Interviewer: How can a minibinder cover a site that mixes a strand edge, greasy helical side chains and charged groups? The target is a bacterial CheY-like chemotaxis protein: MKKDQTILIINGNPTDLLVLIEDLKLWGFNLMIAHNGESGLQKAAQSNPDLILLDVRMPVMDGFEVCEKLKNNSETAGIPVIFIIADVHQTDKIKGLEMGAVDYITKSFQPDEVLARINRHLEINALRKQLEAQNAQLNNHQLKLVG

The starting binder is: MRPVSEREARRIFEKYRASPVELDNGYDLYITFTDDGDKFYIVEDPDGEWFFVTREEAKEVLQ

Designer: Every structure here is a computed model, and every binding outcome a prediction rather than a measurement.

Interviewer: Binder Leu23 touches target Ile33, binder Asp24 hydrogen-bonds to target Ile33, His35 and Ser39, and binder Ile31 meets target Glu22. Does L23G+D24Q+I31T reduce predicted affinity?

Designer: Yes, sharply, so the start remains our reference, the best design so far. No reliable pose emerges; lost packing and disturbed hydrogen bonds are both plausible causes.

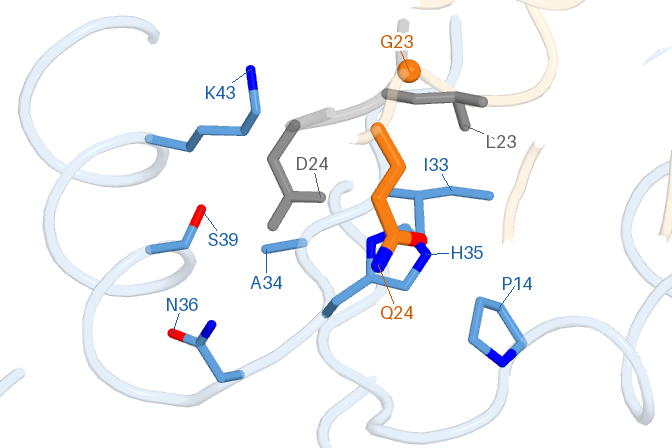
D24Q+L23G is overlaid on the earlier pose, with old side chains gray, new ones orange, and target residues, including Ile33, His35 and Ser39, blue. The close-ups each come from a single predicted structure, whose polar contacts are dashed; a bond that most other predictions lack is treated as absent in the text.

Interviewer: Binder Lys39 and Arg55 form salt bridges with target Glu22, while binder Gln63 grazes target Thr15 and His35. Does K39P+R55Q+Q63E hold the target more firmly?

Designer: No, far less firmly in the prediction, with no dependable placement. Both positive partners of that glutamate disappear, and proline may distort the binder's third strand.

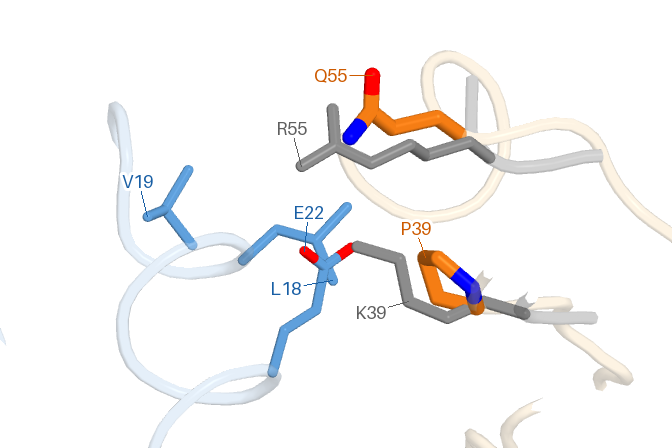
R55Q+K39P is shown with target Leu18, Val19 and Glu22.

Interviewer: D24S+F33Y+L62V changes that hydrogen-bonding aspartate, a phenylalanine against target Glu22, Lys25 and Leu26, and a leucine against target Thr15, Leu18 and Ile21. Tighter or looser?

Designer: Much looser, as modelled. The pose is uncertain, but serine and valine may be too short to preserve the old contacts.

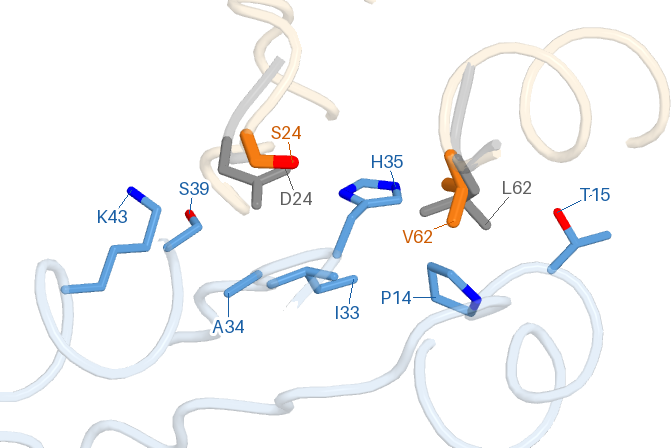
L62V+D24S is overlaid on the earlier pose beside target Thr15, Ile33 and His35.

Interviewer: Does D24N+F33E+L62F, replacing those same residues, reduce affinity?

Designer: Yes, predicted affinity falls steeply, and the binder finds no clear position. The new glutamate may repel target Glu22, though no change is isolated.

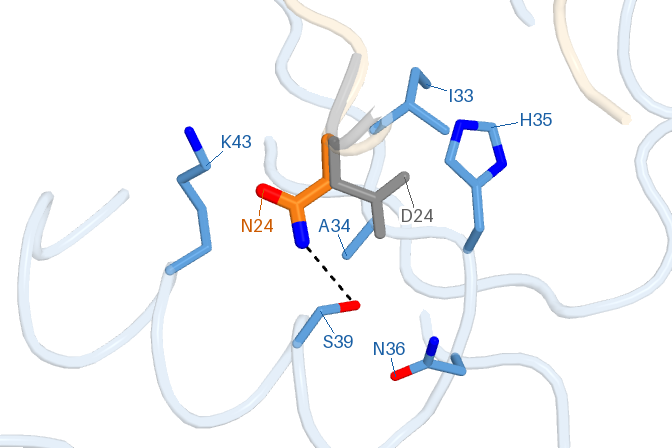
D24N is shown with target Ile33, His35 and Ser39.

Interviewer: Binder Pro20 brushes target Lys25 and Leu31; binder Val21 packs against both, plus target Ile21 and Ile33. Does P20S+V21I+D24E, which also lengthens the aspartate, give a firmer hold?

Designer: No, a far weaker one is predicted, without a trustworthy pose. Glutamate keeps the charge but perhaps overshoots its hydrogen-bond partners.

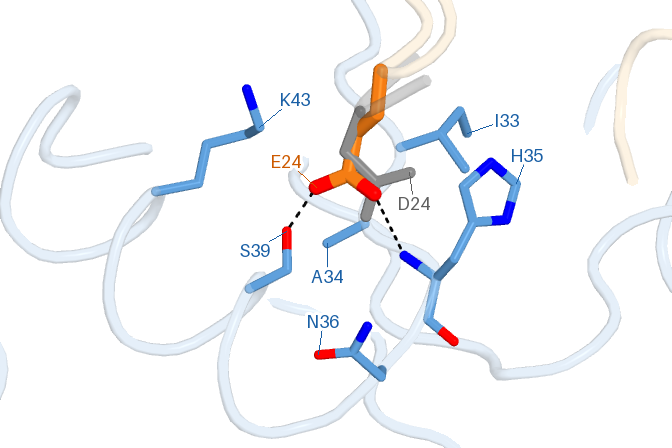
D24E is shown with target Ile33, His35 and Ser39.

Interviewer: Binder Phe13, in the first helix, has no steady target contact. Is binding tighter or looser with F13A+L23I+F33H, which also alters the packing on target Ile33, Glu22, Lys25 and Leu26?

Designer: Tighter, by prediction, and this becomes the reference. Binder Ile23 still touches target Ile33, while binder His33 keeps only target Leu26, and binder Val21 loses target Ile21. These contacts don't explain the gain.

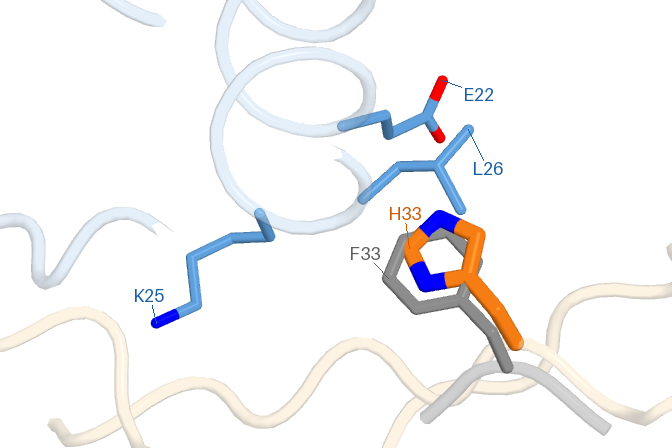
F33H is shown with target Glu22, Lys25 and Leu26.

Interviewer: Binder Ile23 covers target Ile33, binder Tyr41 hydrogen-bonds to target Glu22, and binder Leu62 lies along the helix around target Leu18. Does I23R+Y41F+L62I reduce affinity?

Designer: Yes, greatly in the model, which settles on no convincing complex. Losing the tyrosine hydroxyl, putting charge on a greasy contact or reshaping the leucine could each hurt.

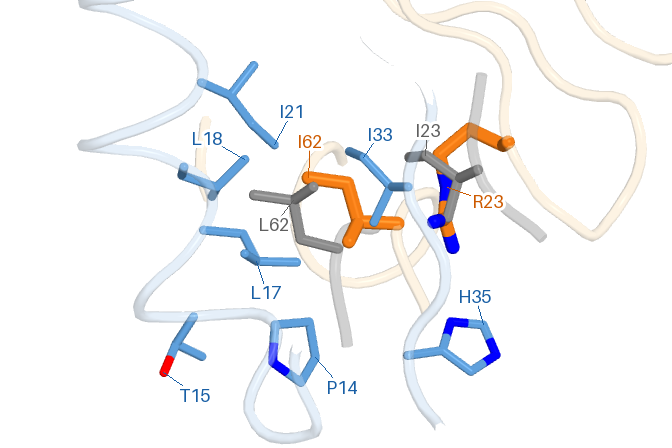
L62I+I23R is shown with target Leu18, Ile21 and Ile33.

Interviewer: I23L+K59E+Q63R restores leucine beside target Ile33, replaces a lysine lying on target Thr15 and Leu18, and changes the lightly touching terminal glutamine. Is the hold firmer?

Designer: No, it is predicted to be less firm. Binder Leu23 and Glu59 keep the old contacts and Arg63 only skims the surface, but binder Ile31 loses target Ile21, suggesting a shift in packing.

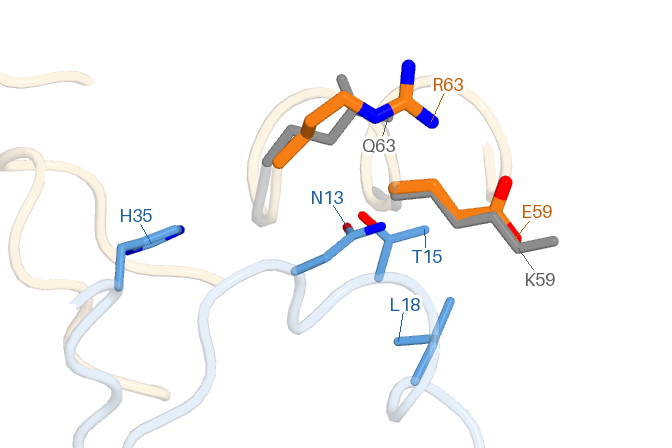
K59E+Q63R is shown with target Asn13, Thr15, Leu18 and His35.

Interviewer: Binder Glu22 pairs its backbone with target Leu31 and Ile33, binder Thr32 makes no steady contact, and binder Lys59 has a backbone hydrogen bond to target Thr15. Is E22P+T32V+K59L tighter or looser?

Designer: Far looser, as computed. Proline lacks an amide hydrogen, which probably explains the lost bond to target Leu31. Binder Leu59 keeps its packing but loses the hydrogen bond.

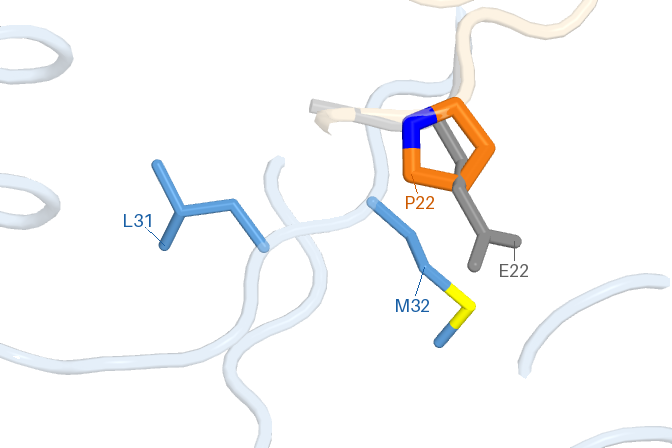
E22P is shown with target Leu31 and Met32.

Interviewer: E22R+I31L+R55N changes that strand-pairing glutamate, the isoleucine against target Ile21 and Glu22, and the salt-bridging arginine. Does it reduce affinity?

Designer: Yes, the expected loss is large. With no credible pose, removal of the salt bridge is only one possible cause.

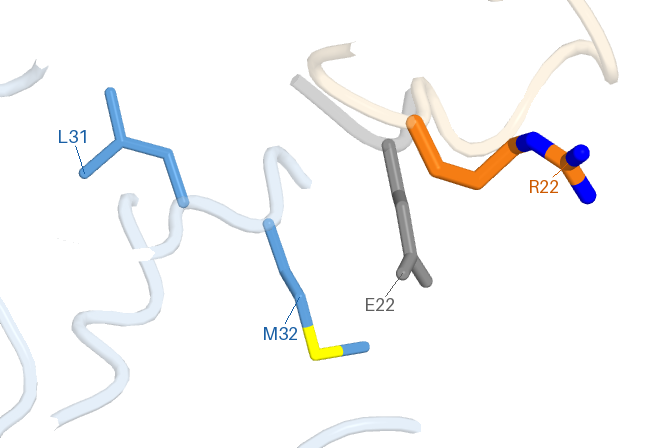
E22R is shown with target Leu31 and Met32.

Interviewer: Does E22D+K39E+Q63Y hold more firmly? It changes the same glutamate, the lysine bridging to target Glu22, and the terminal glutamine near target His35.

Designer: No, the modelled hold is much weaker. Binder Asp22 gains a salt bridge to target Lys43, and binder Tyr63 reaches target Asn13 and His35. However, binder Glu39 sits beside target Glu22, and repulsion probably outweighs those gains.

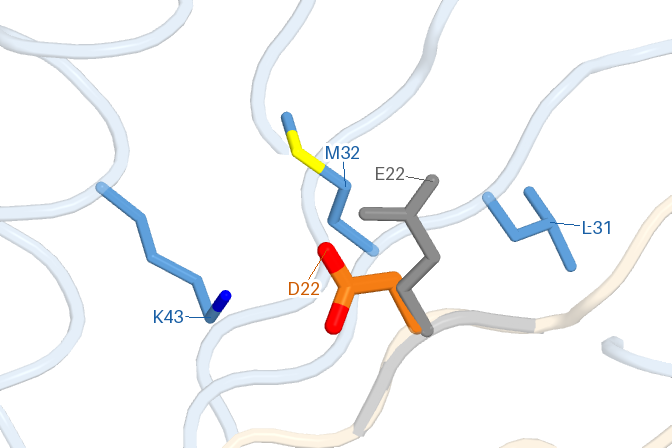
E22D is shown with target Leu31, Met32 and Lys43.

Interviewer: Binder Ala18 and Thr32 lack steady contacts, while binder Glu22 touches target Met32 besides pairing strands. Is A18S+E22I+T32V tighter or looser?

Designer: Tighter in the prediction, making it the new reference. Binder Ile22 keeps the pairing but leaves target Met32, binder Ser18 and Val32 make no steady contact, and binder His33 gains a hydrogen bond to the backbone of target Glu22. Beta-branched residues favor strands and may steady the sheet, though this round cannot apportion credit.

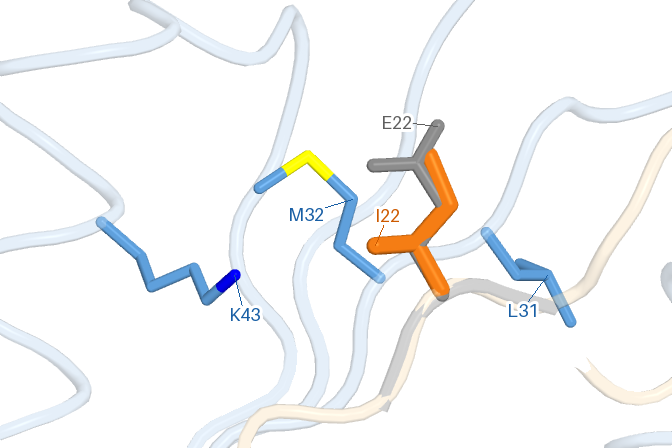
E22I is shown with target Leu31, Met32 and Lys43.

Interviewer: I23F+N25G+L62M replaces the isoleucine on target Ile33, a loop asparagine grazing target His35, and the leucine on target Thr15, Leu18 and Ile21. Does it reduce affinity?

Designer: Yes, predicted affinity drops. Binder Phe23 keeps its contact, but binder Met62 trades target Ile21 for Pro14. Binder positions 24 and 62 each lose a hydrogen bond to target His35, which may account for the drop.

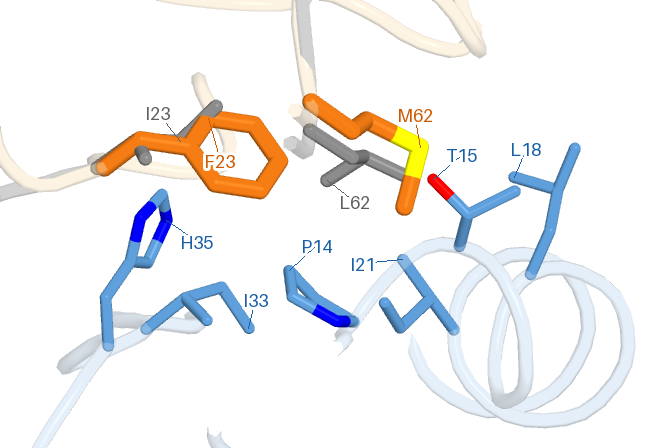
L62M+I23F is shown with target Pro14, Leu18, Ile21 and Ile33.

Interviewer: Binder Ser19 hydrogen-bonds to target Lys25 and Asn30, binder Ile23 covers target Ile33, and binder His33 meets target Glu22, Lys25 and Leu26. Does S19T+I23G+H33W hold more firmly?

Designer: No, far less firmly, as modelled. Tryptophan packs but loses the histidine's hydrogen bond, threonine loses target Asn30, and binder Asp24 loses its backbone pairing. Flexible glycine may be fraying the strand.

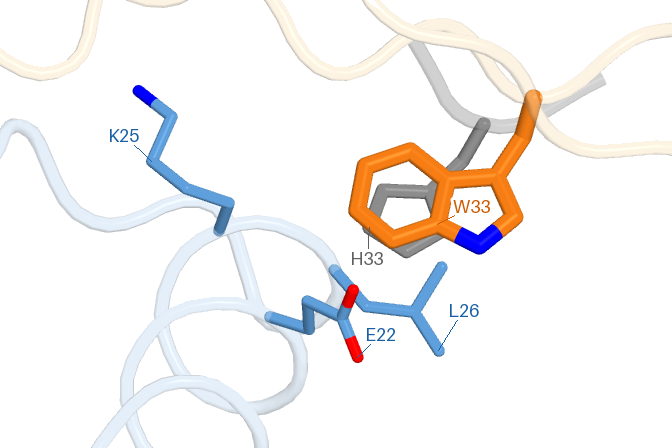
H33W is shown with target Glu22, Lys25 and Leu26.

Interviewer: Binder Val21 touches target Lys25, Leu31 and Ile33, while binder Arg55 and Leu62 both cover target Leu18. Is V21I+R55L+L62T tighter or looser?

Designer: Much looser, by prediction. The isoleucine adds target Ile21, but binder Leu55 has no salt bridge and hardly reaches target Leu18, and binder Thr62 leaves that helix for target Ile33. The binder's second helix probably loses its grip.

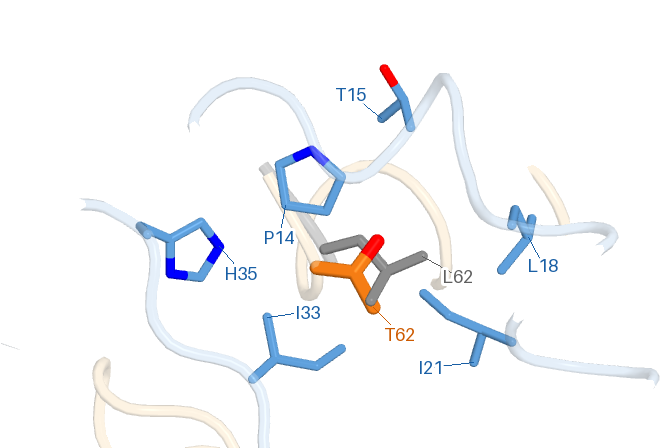
L62T is shown with target Thr15, Leu18, Ile21 and Ile33.

Interviewer: Binder Arg17 sits near the like-charged target Lys3. Does R17S+R55E+K59Y, which also replaces the bridging arginine and the lysine on target Thr15, reduce affinity?

Designer: Yes, computed affinity falls heavily. Serine removes one repulsion, but binder Glu55 faces target Glu22, likely turning attraction into repulsion. Binder Tyr59 packs without the earlier hydrogen bond.

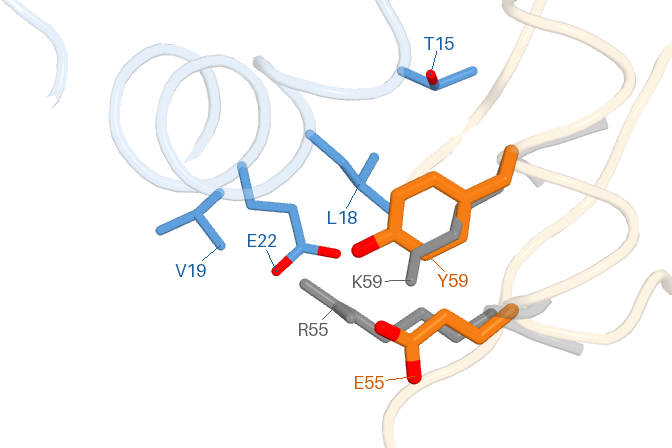
K59Y+R55E is shown with target Thr15, Leu18 and Glu22.

Interviewer: I22V+N25G+R55F changes the strand-pairing isoleucine, the asparagine near target His35, and that arginine again. Is the hold firmer?

Designer: No, it is expected to be far weaker. Valine keeps the pairing and phenylalanine touches target Leu18, but the salt bridge goes, along with hydrogen bonds elsewhere. Packing alone seems a poor substitute for arginine.

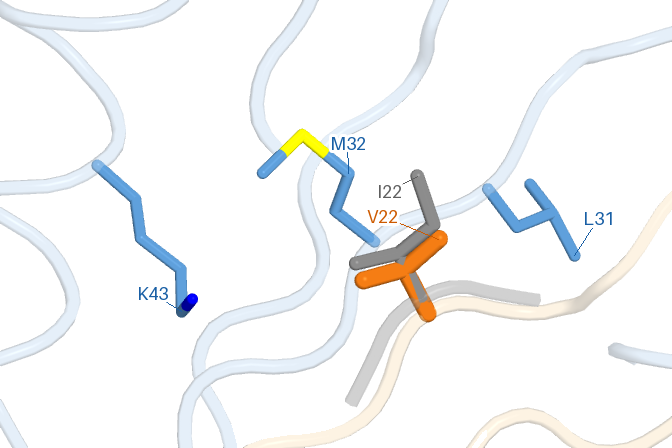
I22V is shown with target Leu31, Met32 and Lys43.

Interviewer: Which design comes out best?

Designer: The one carrying F13A+L23I+F33H and A18S+E22I+T32V, predicted to bind far better than the start, with a confidently modelled interface: MRPVSEREARRIAEKYRSSPVIIDNGYDLYIVHTDDGDKFYIVEDPDGEWFFVTREEAKEVLQ

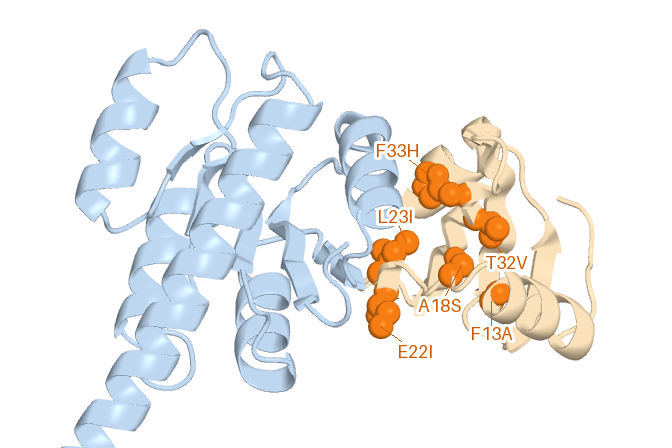
The final complex shows the target pale blue, the binder pale orange, and side chains that differ from the start as orange spheres.

Interviewer: What does this target want from a binder?

Designer: The predictions favor a binder strand paired with target Leu31 and Ile33, carrying beta-branched hydrophobic residues at binder positions 21 to 23. On either side, binder Ser19 bonds to target Lys25 and Asn30, and binder Asp24 to target His35 and Ser39.

Along the target helix, they favor binder Arg55, Lys39 and Tyr41 around target Glu22, with packing from binder Ile31, His33, Lys59 and Leu62. Because changes come in groups, individual preferences remain inferences. Still, every variant replacing binder Asp24, Arg55 or Leu62 fares worse, and the predictions argue against proline or glycine in the pairing strand and acidic side chains facing target Glu22.